# Fitting a minibinder to the helical face of PINc

The binder covers a mostly helical surface of the nucleotide binding protein PINc from Cyanobacteriota. Leucines, isoleucines, alanines and a tyrosine provide nonpolar ground there, alongside serines, arginines and an aspartate. Every structure and outcome here comes from a prediction model, and no binding was measured.

Target sequence: MRVVIDVNVWVSGLLWGGLPGQILSLARNKRITSYISAELLLELKTTLQRDKFRQRLQERNYSVDSLLAIVQAISEIVQISEIAIPALRDPADAKIMATAITAHAECLITGDQDLLILQEFQGFSILTPTQMLDNYFPS

Starting binder, 67 residues: QKKKKKRKLKKVVKHFKVYLKLFGDSEESVSDAFEYFKKQLDGDEELIEVLAKVRKAAIKEIKKKQQ

Computed backbone of the complex, before any changes:
């Protein structure tokens, strides 16, 4: 199952675990194939560098470089082009959509309401971590 | 240059430790990760030995939890 994981879902899973952490474990176990672009990896880096995460990184003894190396180790890298997506309420979301399009993803996993309202786009579903796990990996 | 290469290789050991904190829940996953990160050490026997000690400790903890 080919997926793209939103930056905030990565951050949640890496720092706090929970349902986002279960999705990262599926990628580690090759139950899903996580695709990430250099643009998303850079956004993940800058997000992890924000002051609000500094205490949690210190508590876990995590460096940002180590977390990025691990994300790359469990993901496939794709190269994207800039695309215009008129349906997007926030044009900053164009790069995650382009990543999902380029990867031929089946699912984009996000908590972003501006993406979730689309429900699907060009053959991929847009789901929360809960929805993705309930639909494809039920207990 | 030698110091810079050694610093880069020491980061590989750190990355492996963080990987195991996140995903080191079975002997297979620890051993697979060990082989992945060992390749990045470019045959540095000192750091490979450090990596092997980290692997051994992680496997011991896994076996302890399974009892």
């Amino acid at each position: 199952m080919r997926v793209v994981i939103d930056v905030n879902v990565w951050v949640s899973g890496l720092l706090w675990g929970g349902l986002p952490g279960q999705i990262l474990s599926l990628a580690r176990n090759k139950r899903i194939t996580s695709y990430i672009s250099a643009e998303l990896l850079l956004e993940l880096k800058t997000t992890l560098q924000r002051d609000k995460f500094r205490q949690r990184l210190q508590e876990r003894n995590y460096s940002v470089d180590s977390l990025l190396a691990i994300v790359q180790a469990i993901s496939e890298i794709v190269q994207i082009s800039e695309i215009a997506i008129p349906a997007l309420r926030d044009p900053a979301d164009a790069k995650i959509m382009a990543t999902a399009i380029t990867a031929h993803a089946e699912c984009l996993i996000t908590g972003d309401q501006d993406l979730l309202i689309l429900q699907e786009f060009q053959g991929f579903s847009i789901l929360t971590p809960t929805q993705m796990l309930d639909n494809y990996f039920p207990s | 240059q030698k110091k810079k290469k050694k610093r880069k290789l020491k980061k590989v050991v750190k990355h492996f430790k963080v990987y195991l904190k996140l995903f080191g829940d079975s002997e297979e996953s620890v051993s697979d990760a060990f082989e992945y990160f060992k390749k990045q050490l470019d045959g540095d026997e000192e750091l490979i030995e450090v990596l092997a000690k980290v692997r051994k400790a992680a496997i011991k903890e896994i076996k302890k939890k399974q009892q």

At the start, the binder's first helix supplies most of the contacts, through His15, Val18, Tyr19, Lys21, Leu22 and Phe23. Its loop residue Asp25 pairs with the target's Arg28, and Tyr36 in helix 2 rests on the target's Ala73. Each mutant is made from the running best and compared with it. All substitutions are in the binder.

## Helix 2 and the surface around the target's Ser66 and Ile70

Q: What happens on changing serine 31 to asparagine?

A: The mutant scores about level with the starting design, which stays the running best. Neither small polar side chain keeps a steady contact with the target from this helix 2 position.

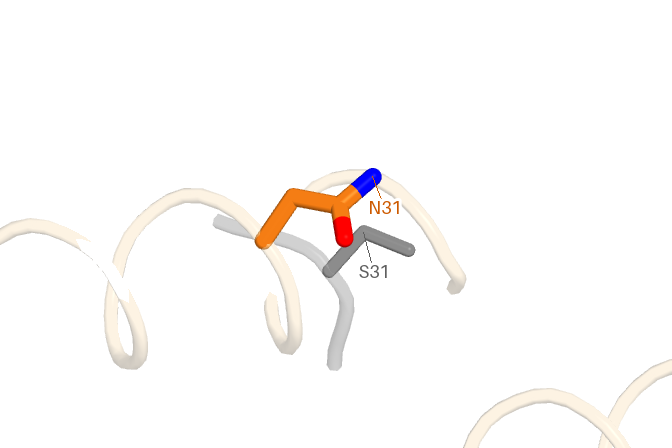
Serine 31 to asparagine, with no target residue near enough to draw; close-ups show the old side chain in gray, the new in orange and target residues in blue. Here and below, any dashes link polar atoms that lie close in one sampled model; the discussion ignores those that don't recur across predictions.

Q: How does lysine 14 to leucine, in helix 1, compare?

A: It is predicted to bind worse and is set aside. Lys14 only grazes the target's Ser63 and Ser66, yet with leucine the model cannot place the binder confidently. Polar surroundings may suit lysine better, but such light contacts do not explain the loss.

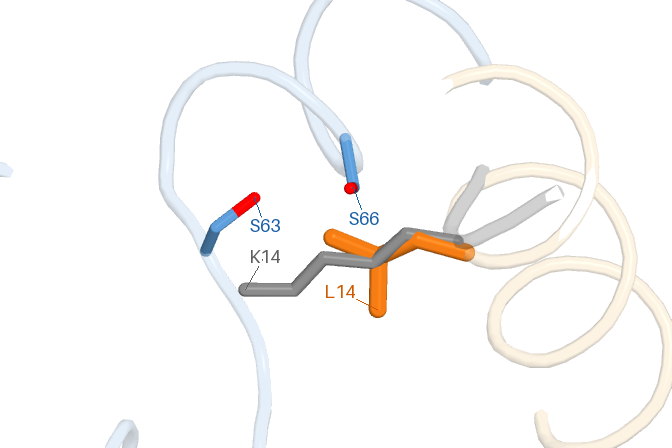
Lysine 14 to leucine, beside the target's Ser63 and Ser66.

Q: What about tyrosine 19 to valine?

A: The calculation strongly disfavors it. Tyr19, in helix 1, lies against the target's Ile70, whereas the valine mutant has no reliable docking. Valine is nonpolar too, but probably lacks the ring's reach and breadth. Tyrosine stays.

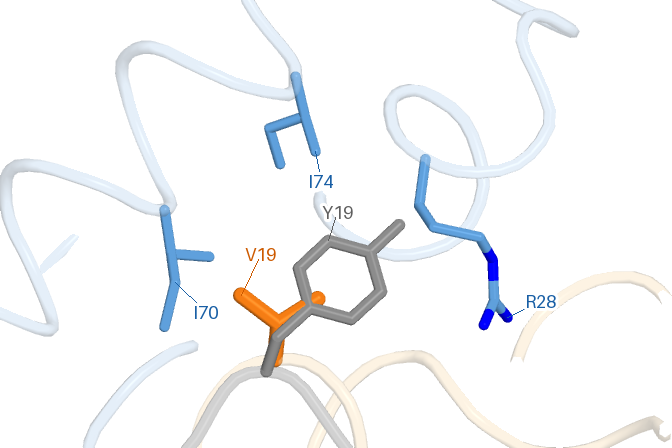
Tyrosine 19 to valine, laid onto the earlier design's pose, with the target's Arg28, Ile70 and Ile74.

Q: What is the effect of histidine 15 to lysine?

A: The predicted effect is large and negative, so histidine is kept. From helix 1, His15 fits against the target's Asp65, Ser66 and Ala69 and hydrogen-bonds to Ser66. Lysine might seem a natural partner for Asp65, but the binder's placement becomes uncertain. A flexible chain may be unable to reproduce the compact ring's fit.

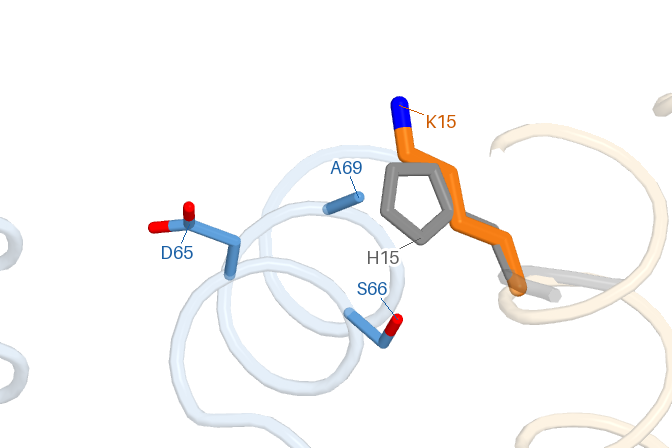
Histidine 15 to lysine, with the target's Asp65, Ser66 and Ala69.

Q: How do lysine 11 to threonine and tyrosine 19 to asparagine fare together?

A: The mutant scores far below the running best and is dropped. Lys11, in helix 1, had only brushed the target's Asp65, while Tyr19 had covered its Ile70. No dependable pose remains. Asparagine is a poor chemical match for isoleucine, but this mutant cannot separate the two substitutions.

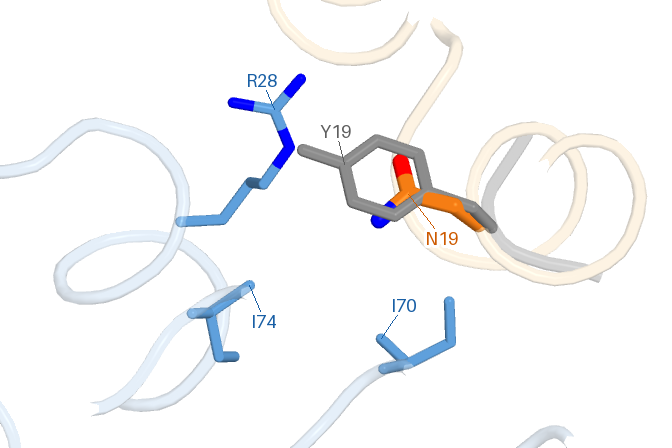
Tyrosine 19 to asparagine, with the target's Arg28, Ile70 and Ile74.

## The nonpolar patch from the target's Tyr62 to Ile74

Q: What comes of changing leucine 22 to isoleucine?

A: The mutant is predicted to bind far better and becomes the running best. Leu22, late in helix 1, touches the target's Leu14, Tyr62 and Ile70, while Ile22 keeps only Tyr62, so its own contacts do not explain the gain. Isoleucine branches nearer the backbone, and that shape may let the helix settle more comfortably.

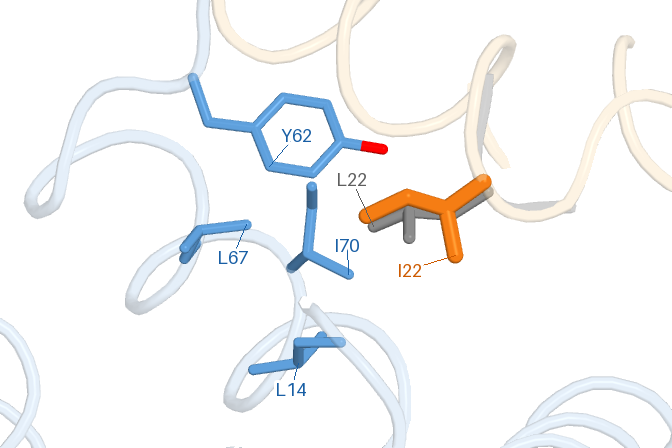
Leucine 22 to isoleucine, among the target's Leu14, Tyr62, Leu67 and Ile70.

Q: How does tyrosine 19 to asparagine do by itself?

A: It scores far below the running best and is discarded. With Ile22 in place, the binder's Tyr19 spans the target's Arg28, Ile70, Ala73 and Ile74. With asparagine, the model finds no convincing arrangement, presumably because a short amide cannot cover this largely nonpolar surface.

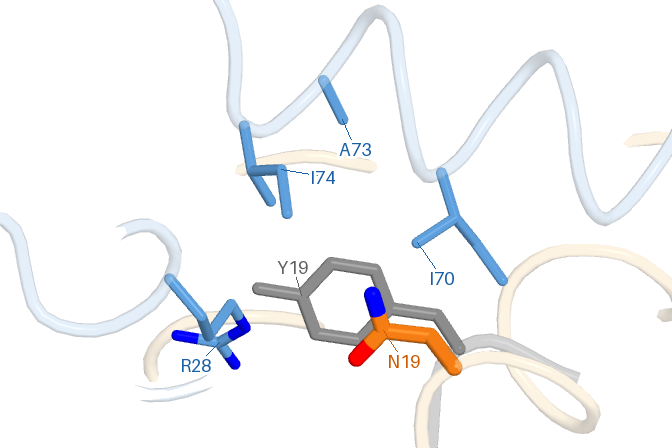
Tyrosine 19 to asparagine, with the target's Arg28, Ile70, Ala73 and Ile74.

Q: And tyrosine 36 to phenylalanine, in helix 2?

A: The calculation disfavors it, and tyrosine remains. Both rings rest on the target's Ala73. Only the hydroxyl is removed, and it has no evident hydrogen bond to the target, so the contacts leave this result unexplained.

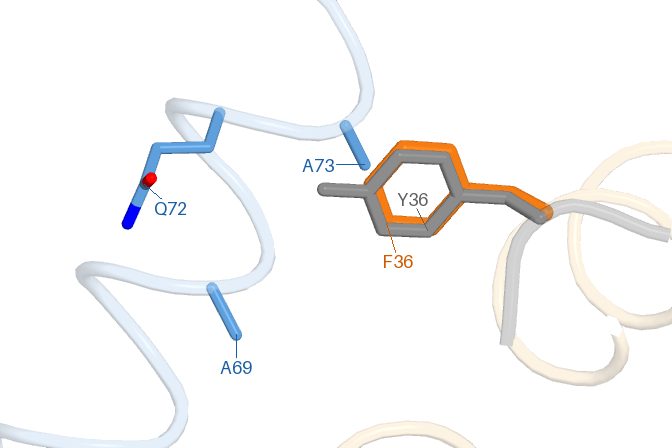
Tyrosine 36 to phenylalanine, near the target's Ala69, Gln72 and Ala73.

Q: Where does tyrosine 19 to glutamate leave the design?

A: Far below the running best, which is unchanged. The ring's contacts with the target's Arg28, Ile70, Ala73 and Ile74 give way to an uncertain pose. Glutamate could in principle pair with Arg28, but like valine and asparagine it probably cannot replace a broad aromatic surface.

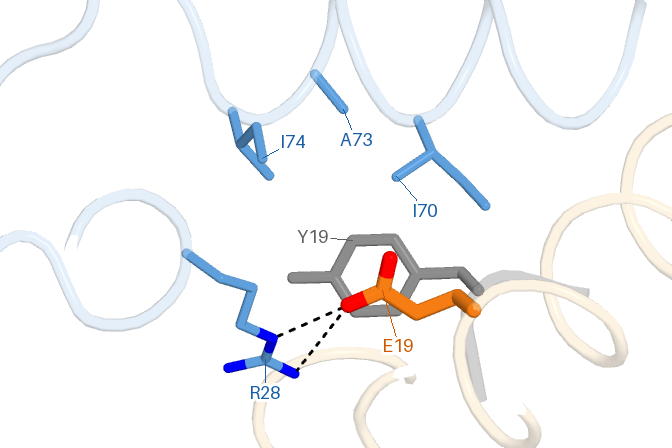
Tyrosine 19 to glutamate, with the target's Arg28, Ile70, Ala73 and Ile74.

## Around the target's Arg28 and along helix 1

Q: What does serine 29 to alanine do?

A: The predicted effect is positive, and Ala29 is carried forward. Both side chains sit against the target's Arg28, and the binder's Tyr19 loses touch with the target's Ile74, so the contacts show no obvious gain. Alanine may steady helix 2, or suit the nonpolar stem of the arginine better than a hydroxyl does.

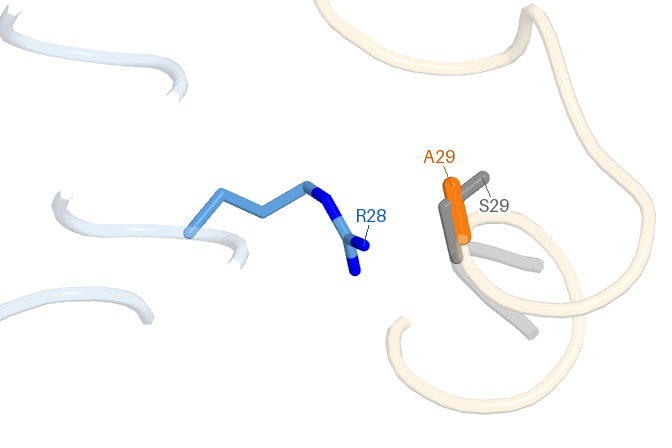
Serine 29 to alanine, beside the target's Arg28.

Q: What follows from lysine 14 to proline together with phenylalanine 23 to methionine?

A: This mutant is predicted to bind far worse and is not kept. Lys14 had skimmed the target's Asn61, Ser63 and Ser66; Pro14 skims only Ser66. At the end of helix 1, Phe23 had met the target's Leu24, Ser25, Arg28, Ile70 and Ile74; Met23 keeps Leu24 and Arg28 and adds a backbone hydrogen bond to Arg28.

The pose also shifts. The binder's Val18 leaves the target's Ile70, and its Asp32 loses a salt bridge to Arg28. A helix disturbed by proline, the missing ring, or both could be responsible.

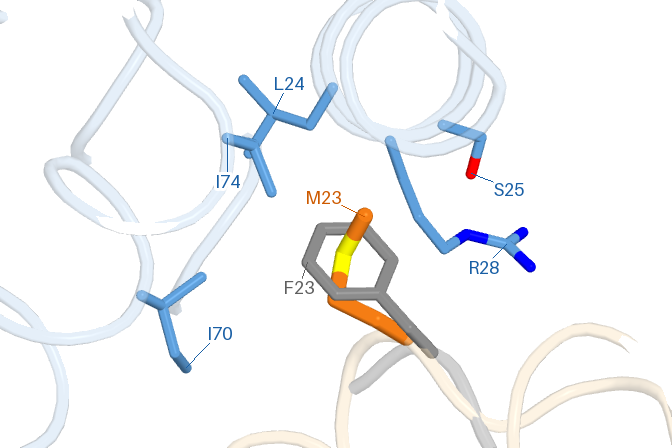
Phenylalanine 23 to methionine, with the target's Leu24, Ser25, Arg28, Ile70 and Ile74.

Q: How does the design respond to valine 18 to leucine plus glutamate 28 to aspartate?

A: It scores far below the running best, so neither substitution stays. Leu18, in helix 1, keeps valine's contacts with the target's Tyr62, Ser66 and Ile70 and adds Leu67, while the binder's Tyr19 regains Ile74. In helix 2, the binder's residue 28 only grazes the target's Arg28 in either form. Crowding by leucine or a weaker helix with aspartate is possible, but this mutant cannot tell them apart.

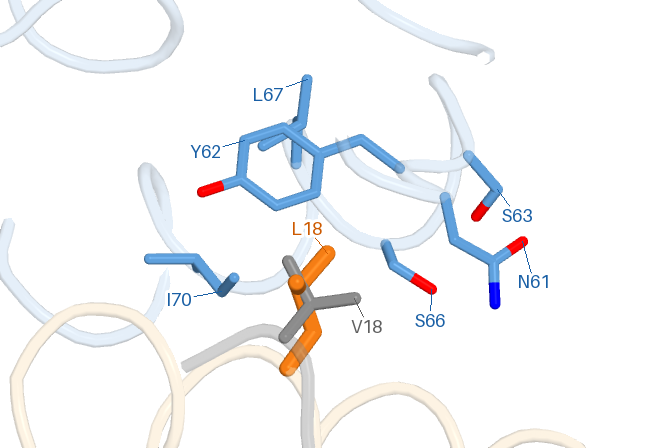
Valine 18 to leucine, with the target's Asn61, Tyr62, Ser63, Ser66, Leu67 and Ile70.

Q: What of lysine 10 to alanine?

A: The predicted effect is essentially neutral, and the running best stands. This helix 1 position has no lasting contact with the target, with or without its charge.

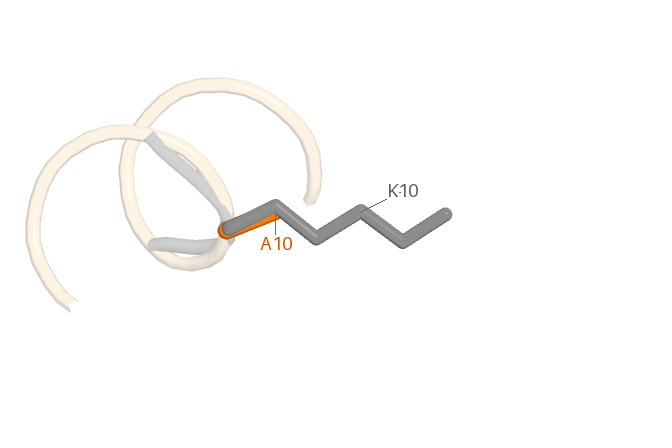
Lysine 10 to alanine, with no target residue near enough to draw.

Q: How does phenylalanine 23 to isoleucine turn out?

A: It is strongly disfavored by the calculation, and phenylalanine stays. Ile23 retains the target's Arg28, Ile70 and Ile74 and makes a backbone hydrogen bond to Arg28, but gives up Leu24 and Ser25.

Its neighbors adjust: Ile22 gains the target's Leu14 and Ile70, Tyr19 trades Arg28 for Ile74, and Val18 loses Ile70. As with methionine, a nonpolar chain seems unable to span the site as the ring does.

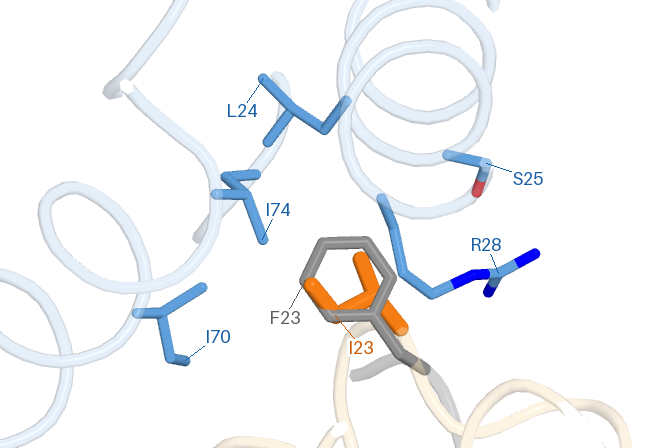
Phenylalanine 23 to isoleucine, with the target's Leu24, Ser25, Arg28, Ile70 and Ile74.

Q: What results from histidine 15 to tyrosine combined with tyrosine 19 to glutamate?

A: The predicted effect is strongly negative, and the mutant is dropped. His15 had engaged the target's Asp65, Ser66 and Ala69, and Tyr19 its Arg28 and Ile70; now no pose is trustworthy. Glu19 was already heavily disfavored alone, so this says little about Tyr15.

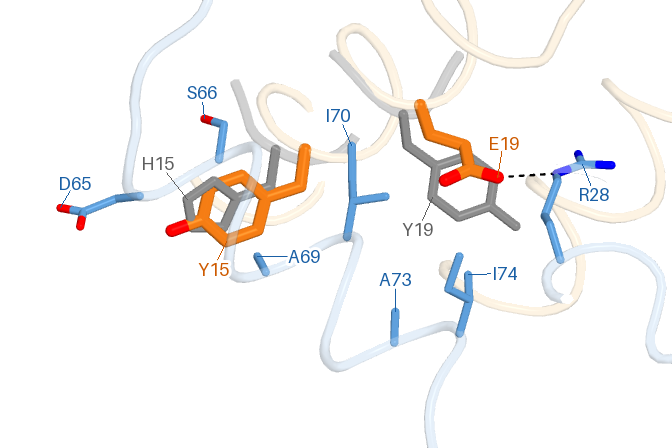
Histidine 15 to tyrosine and tyrosine 19 to glutamate, with the target's Arg28, Asp65, Ser66, Ala69, Ile70, Ala73 and Ile74.

## The target's Arg60 and Tyr62, and the binder's helix 3

Q: What happens with lysine 21 to aspartate and leucine 47 to alanine?

A: The mutant scores above the running best, and both substitutions are carried forward. Lys21, in helix 1, lay against the target's Arg60 and Tyr62 and hydrogen-bonded to the Arg60 backbone, bringing two positive charges close. Asp21 forms a salt bridge with Arg60 and both touches and hydrogen-bonds to Tyr62. The binder's Tyr19 also recovers the target's Ile74.

Position 47, in helix 3, has no steady target contact in either form. Exchanging repulsion for attraction is a plausible explanation, but neither substitution is tested alone.

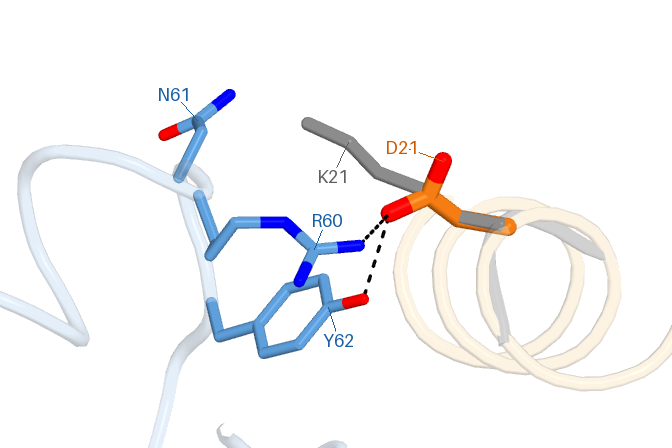
Lysine 21 to aspartate, with the target's Arg60, Asn61 and Tyr62.

Q: What do lysine 10 to alanine and glutamate 49 to alanine do as a pair?

A: The mutant scores about the same and does not replace the running best. These positions, in helices 1 and 3, make no persistent target contact before or after, which fits the neutral result.

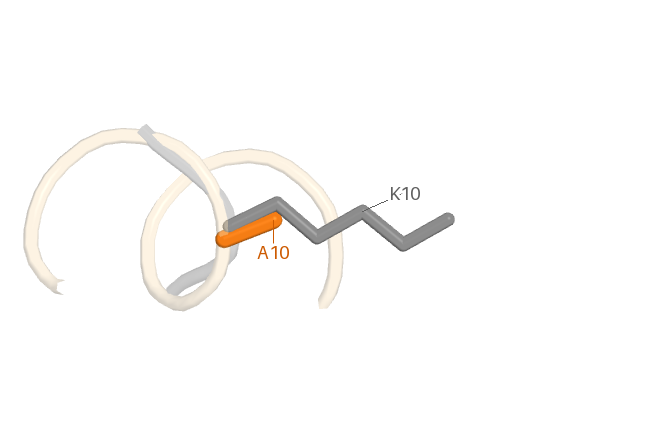
Lysine 10 to alanine, again with no target residue near enough to draw.

Q: How does valine 18 to leucine fare alone?

A: It is predicted to bind far worse, so valine stays. Leucine again adds the target's Leu67 to Tyr62, Ser66 and Ile70. However, the binder's His15 no longer rests on the target's Asp65, nor its Asp21 on Tyr62. The longer side chain probably crowds the site and unsettles its neighbors, which could also account for the earlier Leu18 mutant.

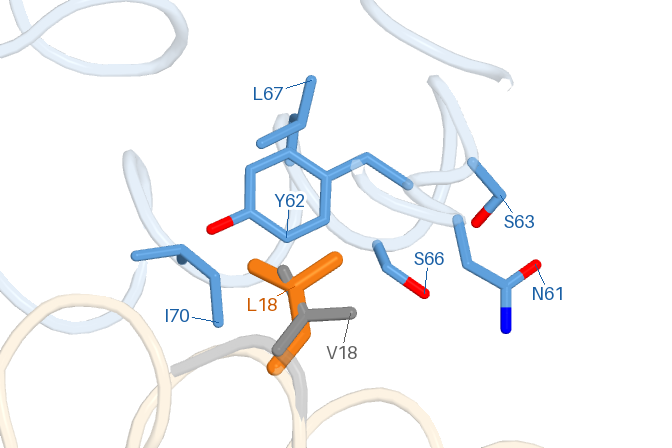
Valine 18 to leucine, with the target's Asn61, Tyr62, Ser63, Ser66, Leu67 and Ile70.

## The whole interface

The best design overall carries lysine 21 to aspartate, leucine 22 to isoleucine, serine 29 to alanine and leucine 47 to alanine. It scores far above the start, and its interface is predicted with confidence.

Final binder: QKKKKKRKLKKVVKHFKVYLDIFGDSEEAVSDAFEYFKKQLDGDEEAIEVLAKVRKAAIKEIKKKQQ

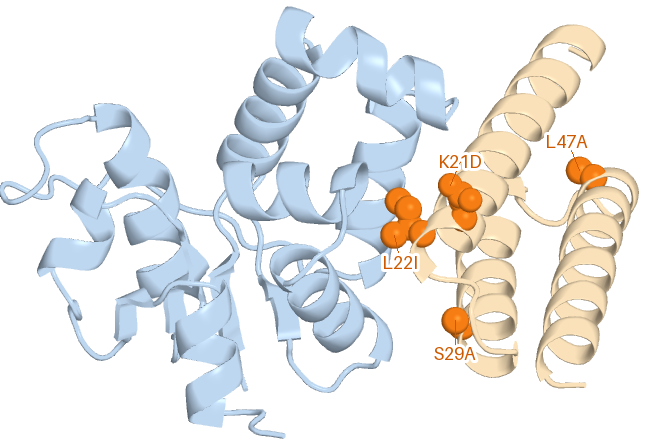
The final complex, with the target in pale blue, the binder in pale orange and side chains that differ from the start as orange spheres.

The predictions favor a first helix with closely fitted side chains. They prefer aromatic rings at the binder's positions 19 and 23, with Tyr19 over the target's Ile70, Ala73 and Ile74, and Phe23 against its Leu24, Arg28, Ile70 and Ile74. Beside the target's Tyr62, they favor side chains branched near the backbone, Val18 and Ile22, over leucine. His15 provides a compact ring and a hydrogen bond to the target's Ser66.

Around that core, the favored design meets the target's arginines with acids: Asp21 at Arg60 and Asp32 at Arg28, though neither is tested in isolation. It also places a small Ala29 against Arg28 and keeps Tyr36, hydroxyl included, on the target's Ala73.

The calculations argue against smaller or charged replacements for Tyr19, loss of the Phe23 ring, lysine at 15, and leucine at 14 or 18. The substitutions tried at binder positions 10, 31 and 49 make little predicted difference. For this target, the predictions reward the right shape at each position more consistently than added contacts.